# Side-chain swaps in a nanobody against a YdhG-like domain

The binder covered a surface of a bacterial YdhG-like domain-containing protein where strands and helices present hydrophobic side chains bordered by charged ones. All structures and binding effects described here were computed, not measured.

Target sequence: MEVARPGDRAVSWGWGPKKMSEAYAYALTYKDHVNLGFYRGADLPDPHGRLKGTGKSMRHLSIRHPDEVSDPAVRDLIVAAREERRKTLGLPG

Starting nanobody: QVQLVESGGGLVQPGGSLRLSCVASGFTSSPNLMNWFRQAPGKEREFVAGVFSSGGTTYYADSVKGRFTVSRDDAKNTVYLQMNSLKPEDTGVYYCKRFDFYSGESLWGQGTQVTVSS

In silico complex, binder last:
């Protein structure tokens, strides 16, 4: 489920419309990059050290060249984020 | 079934223009990144341009900035590449690629040939 957030600052997606409980990822668009963020990023395995951020739960990575999404580490983080929320919400796989 | 189909390639003289299209079918609505790549004979496939589904943010390889414009029409599930001021070095097979932020999966189109020659 894709949800635009007020102020046109982010688009988020997840298992439902609620940002901190049901969404697992978001995108913030900048002039020369996109930050791909994870609301529960602190809970994700990050074996390649791609995630940035020091807050309680939210982490992100910066995509400065669109081909960077071809890196398996990016797909693995998206899959892990999706699964973390699915399991926490008790949803079938 | 899901698929990406490129069209609009062809033979054009240097300085000419072409408009490529990539029609996406069978996909559910989701945040995605639509990229154009090209591959010249004997070379690796290289990024050309991309457009993000939300906000419409666009990206360009340095070699095409100012000459190529990527755009999308989500109502038609289509991404375009307007190629102006074409050069012989732009010759190659142009591929559309869709990255789905929901699944983390990518899909490639079959490619369309662009040949810039006098």
């Amino acid at each position: 489920m894709e949800v635009a957030r007020p102020g046109d600052r982010a688009v988020s997606w997840g298992w439902g419309p609620k940002k901190m409980s049901e969404a697992y990822a978001y995108a913030l668009t900048y002039k020369d990059h996109v930050n791909l963020g994870f609301y529960r990023g602190a809970d994700l395995p990050d074996p390649h050290g791609r995630l940035k951020g020091t807050g309680k739960s939210m982490r992100h990575l910066s995509i400065r060249h669109p081909d960077e999404v071809s890196d398996p580490a990016v797909r693995d983080l998206i899959v892990a984020a999706r699964e973390e929320r699915r399991k926490t919400l008790g949803l079938p796989g | 079934q899901v698929q990406l189909v490129e069209s609009g390639g062809g033979l054009v003289q240097p300085g000419g223009s072409l408009r490529l299209s990539c029609v996406a079918s069978g996909f559910t609505s989701s945040p995605n990144l639509m990229n154009w790549f090209r591959q010249a004979p004997g070379k690796e496939r290289e990024f050309v341009a991309g457009v993000f589904s939300s906000g419409g943010t666009t990206y360009y390889a340095d070699s095409v900035k100012g000459r190529f414009t990527v755009s999308r029409d989500d109502a038609k599930n289509t991404v375009y590449l307007q190629m102006n001021s074409l050069k012989p070095e732009d010759t190659g097979v142009y591929y559309c690629k869709r990255f789905d932020f929901y699944s983390g999966e990518s899909l490639w189109g079959q490619g369309t040939q662009v040949t810039v020659s006098s």

Numbering is sequential along each chain and follows no antibody scheme. Swapped residues are always the binder's, and the residues they touched are the target's.

## Serine 30 to tyrosine, tyrosine 59 to asparagine, phenylalanine 99 to asparagine, tyrosine 102 to methionine

In CDR1, Ser30 had grazed target Glu2. Tyr59 in CDR2 lay against Pro66. In CDR3, Phe99 touched Val69 and Ile78, while Tyr102 touched Tyr24 and Arg82. With these swaps, predicted affinity fell sharply. The variant could not be placed reliably, perhaps because three contacting rings were removed.

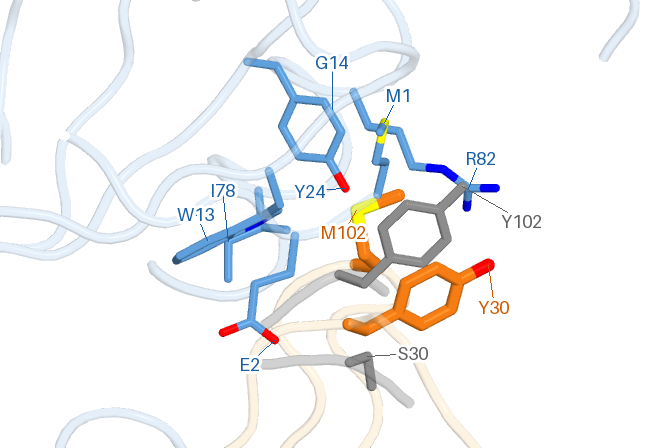
Tyrosine 102 to methionine and serine 30 to tyrosine, overlaid on the earlier pose near target Glu2, Tyr24 and Arg82 (old side chains gray, new orange, target blue). Here and below, any dashes link polar atoms that lie close in one sampled model; some don't hold up in repeat predictions, and the text doesn't count them.

## Proline 31 to aspartate, tyrosine 59 to phenylalanine, phenylalanine 101 to valine, glutamate 105 to asparagine

Pro31 had met Glu2 and Trp13, Tyr59 met Pro66, Phe101 met Trp13 and Leu36, and Glu105 brushed Arg75. This variant was expected to bind far less avidly than the starting design. Its position was uncertain, and aspartate may have repelled Glu2.

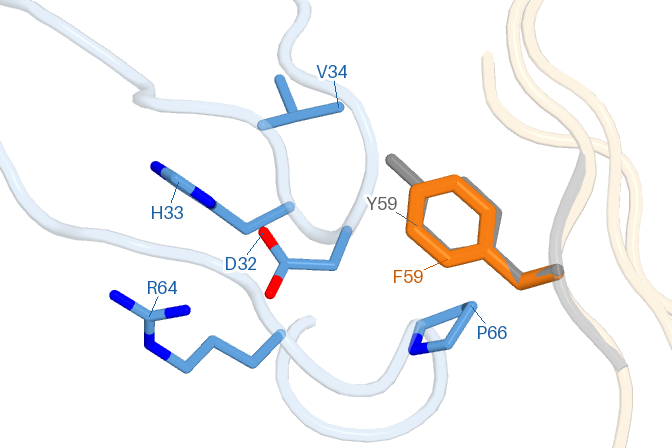
Tyrosine 59 to phenylalanine, overlaid on the earlier pose near target His33 and Pro66.

## Serine 54 to lysine, phenylalanine 101 to asparagine, tyrosine 102 to asparagine, serine 103 to aspartate

Ser54 had hydrogen-bonded to Glu2, and Ser103 skimmed Arg75, Ile78 and Val79. Phe101 and Tyr102 rested against Trp13 and Tyr24, respectively. The predicted verdict was severe impairment. No dependable complex emerged, and small amides probably replaced the two rings poorly.

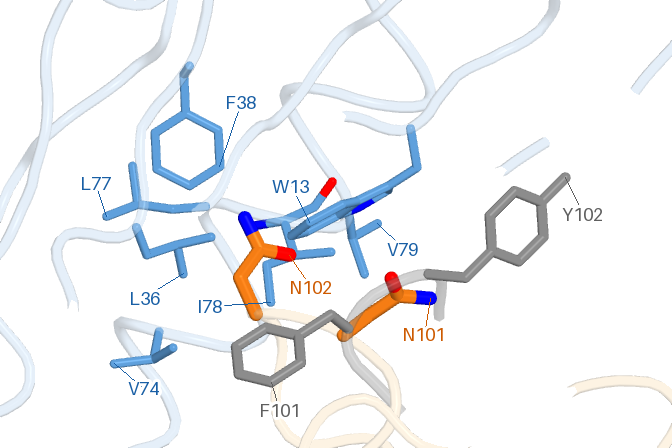
Tyrosine 102 and phenylalanine 101 to asparagine, overlaid on the earlier pose near target Trp13 and Leu36.

## Tyrosine 59 to glutamate, phenylalanine 99 to tryptophan, phenylalanine 101 to isoleucine, serine 103 to threonine

The three rings had covered Pro66, Val69 and Trp13, respectively, while Ser103 made only glancing contacts. Once these swaps were made, the modelled interaction was badly undermined. Placement was unresolved, possibly because the new side chains fitted these nonpolar patches poorly.

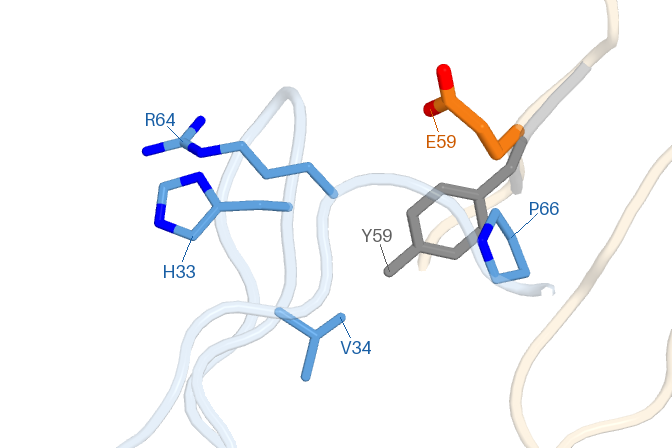
Tyrosine 59 to glutamate, overlaid on the earlier pose near target Arg64 and Pro66.

## Phenylalanine 99 to aspartate, glycine 104 to valine

Phe99 had leaned on Val69 and Ile78, and Gly104 lightly touched Arg75 and Ile78. As a result of these swaps, predicted affinity was lost. The pose was too uncertain for contacts to explain the decline.

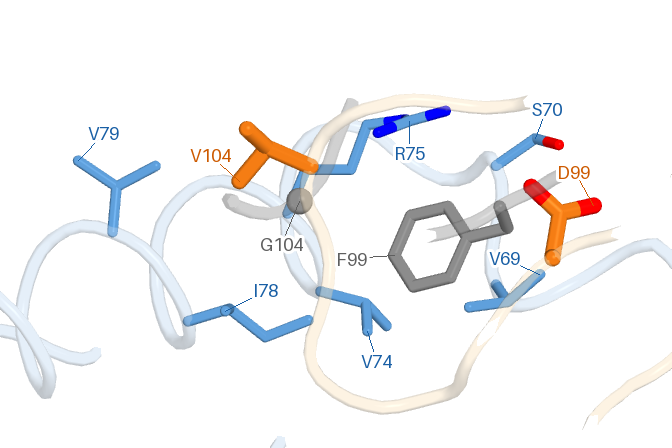
Phenylalanine 99 to aspartate and glycine 104 to valine, near target Val69, Arg75 and Ile78.

## Tyrosine 102 to arginine, glycine 104 to proline

Tyr102 had touched Arg82 and Tyr24, bonding to the latter through its backbone, and Gly104 scarcely reached Arg75 and Ile78. The variant was expected to bind about as avidly as the starting design, which remained the best design so far.

The pose shifted. Arg102 lay against Glu2 and Trp13, with backbone hydrogen bonds to Tyr24 and Arg82, while Pro104 met Arg75 and Val79. Binder Pro31 lost its contacts and Lys97 lost its bond to target Ser70, plausibly offsetting the gains.

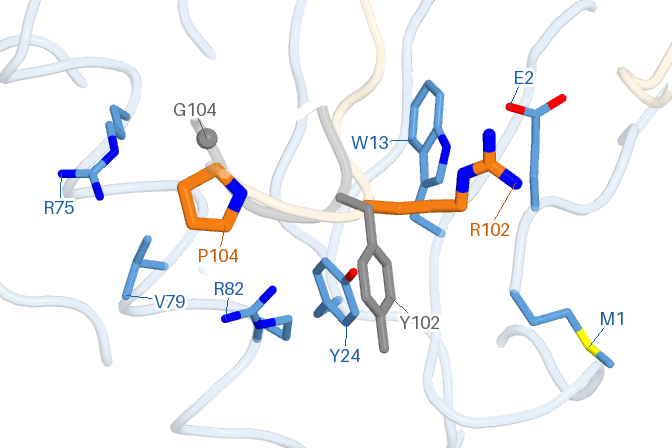
Tyrosine 102 to arginine and glycine 104 to proline, near target Glu2, Trp13 and Arg75.

## Serine 30 to tyrosine, leucine 33 to tyrosine, phenylalanine 99 to methionine, tyrosine 102 to threonine

Ser30 had bordered Glu2, Leu33 touched Pro66 and Val69, Phe99 touched Val69 and Ile78, and Tyr102 touched Tyr24 and Arg82. The computed verdict was heavy impairment. No trustworthy arrangement appeared, and the two added rings may have crowded CDR1.

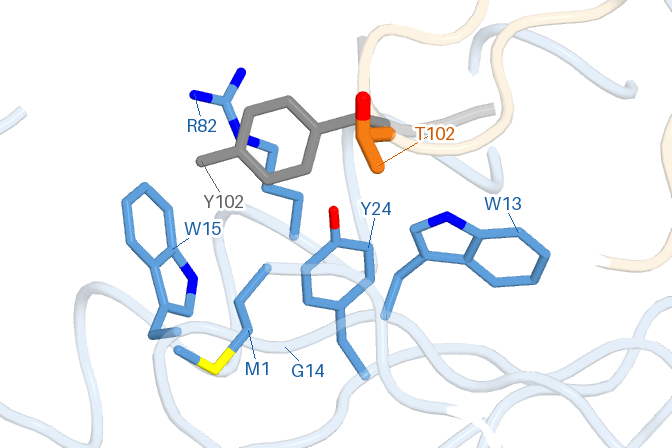
Tyrosine 102 to threonine, near target Trp13, Tyr24 and Arg82.

## Proline 31 to isoleucine, serine 54 to valine, phenylalanine 99 to aspartate, glycine 104 to valine

Pro31 had contacted Glu2 and Trp13, and Ser54 bonded to Glu2 beside Val11. Phe99 covered Val69 and Ile78, and Gly104 grazed Arg75 and Ile78. Once these swaps were made, the modelled interaction was greatly strengthened, and this became the best design so far.

Ile31 settled against Val11 and Trp13, and Val54 against Val11. Asp99 kept Val69 and formed a salt bridge with Arg75. Val104 nestled against Arg75, Ile78 and Val79, its backbone bonding to Arg75. Elsewhere, binder Thr57 gained contacts with target Asp32, His33 and Val34, while binder Tyr102 left Tyr24.

The same CDR3 pair had fared worse by itself, so the gain needed one or both of the other swaps. Their branched side chains may have anchored the nanobody at Val11, letting CDR3 engage Arg75.

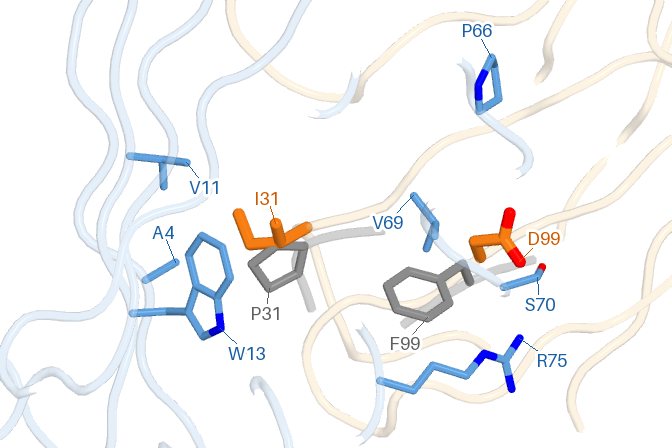
Proline 31 to isoleucine and phenylalanine 99 to aspartate, near target Val11, Trp13 and Arg75.

## Valine 54 to leucine, threonine 57 to serine, tyrosine 59 to valine, tyrosine 102 to phenylalanine

Val54 had touched Val11, and Tyr102 now lay against Glu2 and Trp13. Thr57 and Tyr59 flanked His33, bonding to the backbones of target Tyr30 and Ile63, respectively. These swaps cost much predicted affinity. The binder's location was unclear, perhaps because smaller residues loosened CDR2.

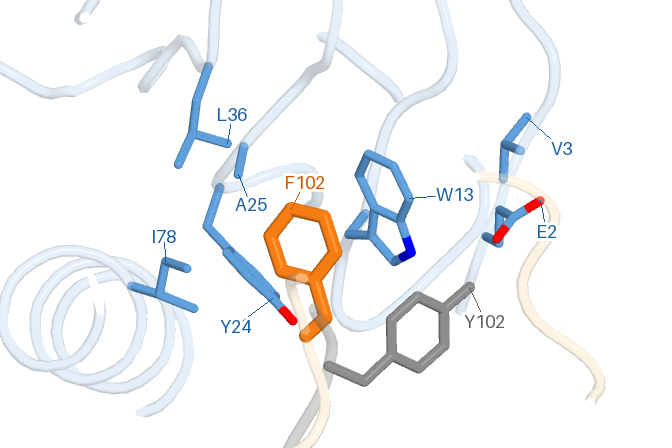
Tyrosine 102 to phenylalanine, near target Glu2 and Trp13.

## Glycine 55 to aspartate, threonine 58 to histidine, tyrosine 102 to arginine, serine 103 to lysine

The backbones of Gly55 and Thr58 had bonded to Arg9 and Lys31, respectively. Tyr102 touched Glu2, Trp13 and Arg82, which Ser103 also brushed. The variant was expected to bind far less avidly than the best design so far, and it lacked a credible pose. Arg102 had been tolerated in another setting, so the cause remained open.

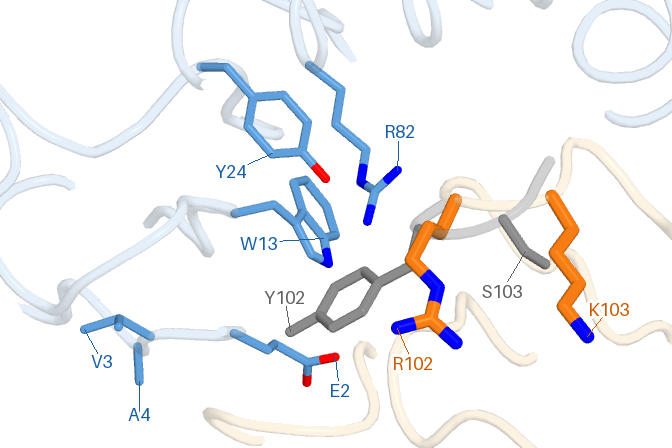
Tyrosine 102 to arginine and serine 103 to lysine, near target Glu2, Trp13 and Arg82.

## Aspartate 99 to leucine, phenylalanine 101 to leucine, valine 104 to phenylalanine, serine 106 to tyrosine

Asp99, Val104 and Ser106 had all engaged Arg75, while Phe101 sat among Trp13, Leu36, Ile63 and Val69. The predicted verdict was major impairment. Placement was unreliable, and leucine could not have kept the salt bridge.

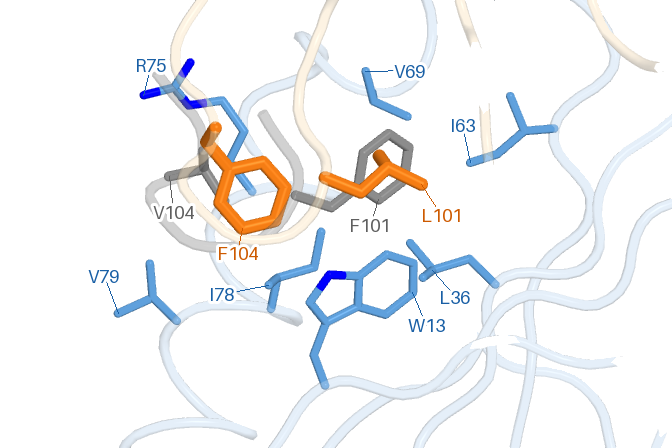
Phenylalanine 101 to leucine and valine 104 to phenylalanine, near target Trp13, Leu36 and Arg75.

## Phenylalanine 52 to tyrosine, tyrosine 59 to phenylalanine, aspartate 99 to serine, serine 103 to aspartate

Phe52 had covered Ala27, Thr29 and Val34. Tyr59 bonded to the Ile63 backbone, Asp99 paired with Arg75, and Ser103 skimmed Arg82. With these swaps, the modelled interaction was seriously undermined. No firm pose emerged, and losing the Tyr59 hydroxyl and Asp99 charge may have contributed.

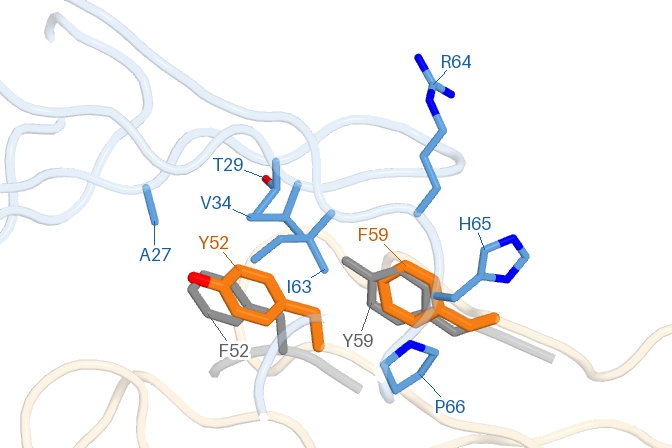
Tyrosine 59 to phenylalanine and phenylalanine 52 to tyrosine, near target Thr29, Val34 and Ile63.

## Serine 30 to arginine, phenylalanine 101 to tyrosine

Ser30 had just reached Ala4, and Phe101 filled the hydrophobic site beside Trp13 and Leu36. As a result of these swaps, predicted affinity dropped steeply. The complex was poorly defined, possibly because that site offered a hydroxyl no partner.

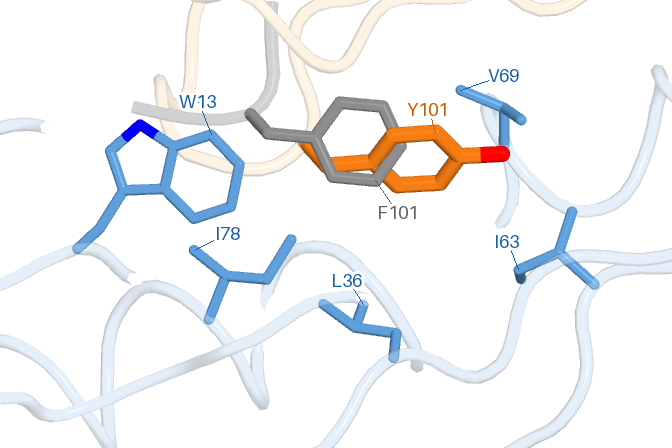
Phenylalanine 101 to tyrosine, near target Trp13, Leu36, Ile63 and Val69.

## Serine 30 to threonine, serine 106 to threonine

Ser30 had grazed Ala4, and Ser106 hydrogen-bonded to Arg75. The variant was expected to bind more avidly and became the best design so far.

Thr30 bonded to Glu2 through both side chain and backbone, while Thr106 kept the Arg75 bond. Binder Ser29 also gained a bond to Glu2, and Ile31 came to rest against it. Threonine retains a hydroxyl while restricting the backbone, which may have steadied CDR1, although neither swap was tried alone.

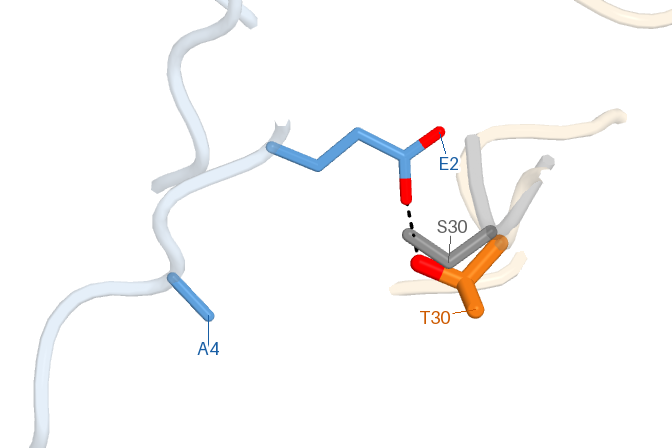
Serine 30 to threonine, near target Glu2 and Ala4.

## Isoleucine 31 to methionine, threonine 57 to glutamine

Ile31 had touched Glu2, Val11 and Trp13. Thr57 bonded to the target's Tyr30 backbone and lay along Asp32, His33 and Val34. The computed verdict was strong impairment. The pose was doubtful, and longer, flexible side chains may have suited these close contacts poorly.

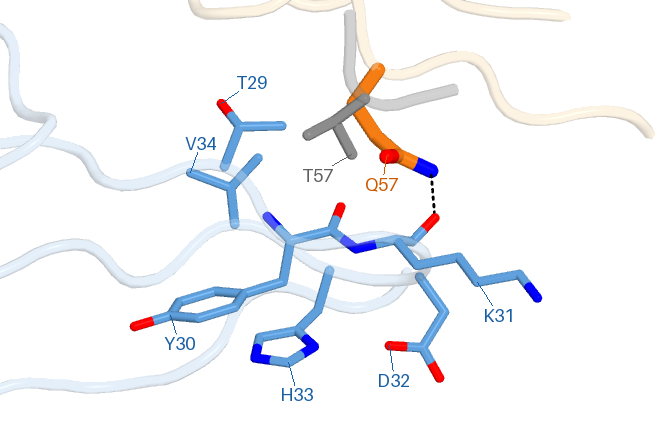
Threonine 57 to glutamine, near target Tyr30, Asp32, His33 and Val34.

## Tyrosine 59 to valine, phenylalanine 101 to tyrosine

Tyr59 had spanned His33 and Ile63 through Pro66, while Phe101 occupied the site around Leu36. Once these swaps were made, the modelled interaction was greatly undermined. Placement was again uncertain, and valine probably lacked the reach of tyrosine.

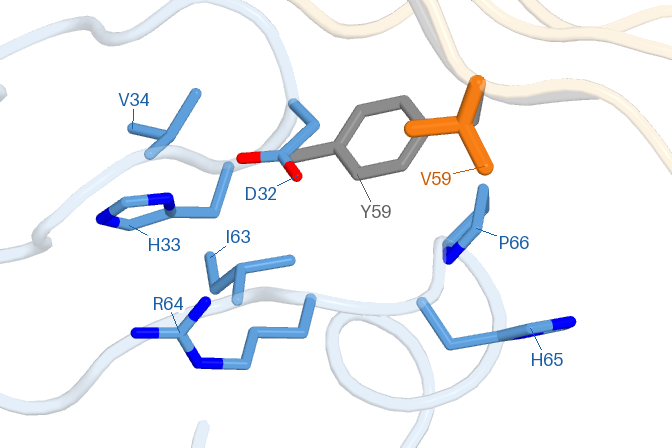
Tyrosine 59 to valine, overlaid on the earlier pose near target His33, Ile63 and Pro66.

## Isoleucine 31 to tyrosine, lysine 97 to leucine

Ile31 had fitted against Glu2, Val11 and Trp13, and Lys97 hydrogen-bonded to Ser70. These swaps led to a large loss of predicted affinity. No convincing complex appeared. Tyrosine may have been too bulky, and leucine could not keep the hydrogen bond.

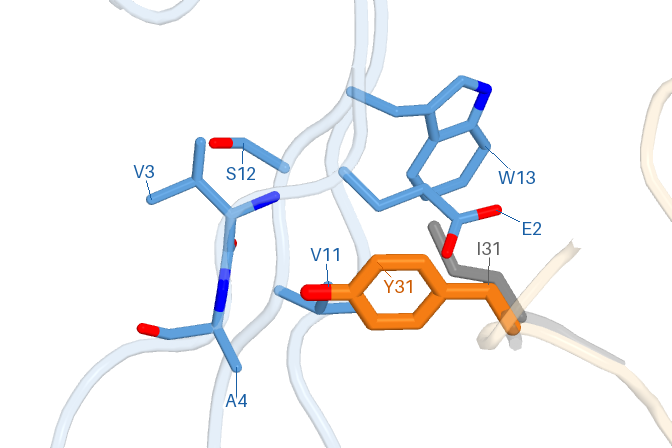
Isoleucine 31 to tyrosine, overlaid on the earlier pose near target Glu2, Val11 and Trp13.

## The overall best design

The best design carried Thr30, Ile31, Val54, Asp99, Val104 and Thr106. It had a confidently modelled interface and was predicted to bind far better than the start.

Final sequence: QVQLVESGGGLVQPGGSLRLSCVASGFTSTINLMNWFRQAPGKEREFVAGVFSVGGTTYYADSVKGRFTVSRDDAKNTVYLQMNSLKPEDTGVYYCKRDDFYSVETLWGQGTQVTVSS

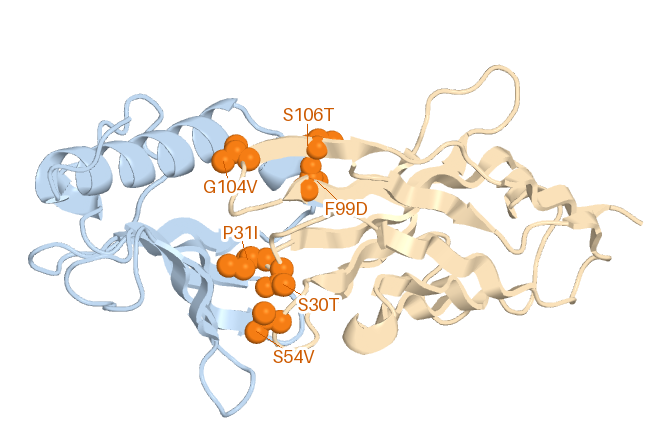
The final complex, with the target pale blue, the binder pale orange and side chains differing from the start as orange spheres.

## What the predictions favor

The predictions favored compact, branched hydrophobic residues at binder positions 31 and 54, against target Val11, with neighboring hydroxyls at 29 and 30 for target Glu2. Target Arg75 was best served by aspartate at 99, valine at 104 and threonine at 106, although the first two helped only alongside the swaps facing Val11.

The favored interface also kept binder Phe101 in the hydrophobic site around target Trp13 and Leu36, Tyr59 along Ile63 through Pro66, Thr57 beside the Tyr30 backbone, and Lys97 at Ser70. Every variant replacing one of these fared much worse, though always with other swaps present. On that limited evidence, the predictions disfavor shrinking the rings at 59 and 101, adding polarity at 101, placing bulky residues at 30 or 31, and removing the charge at 99 once it pairs with Arg75.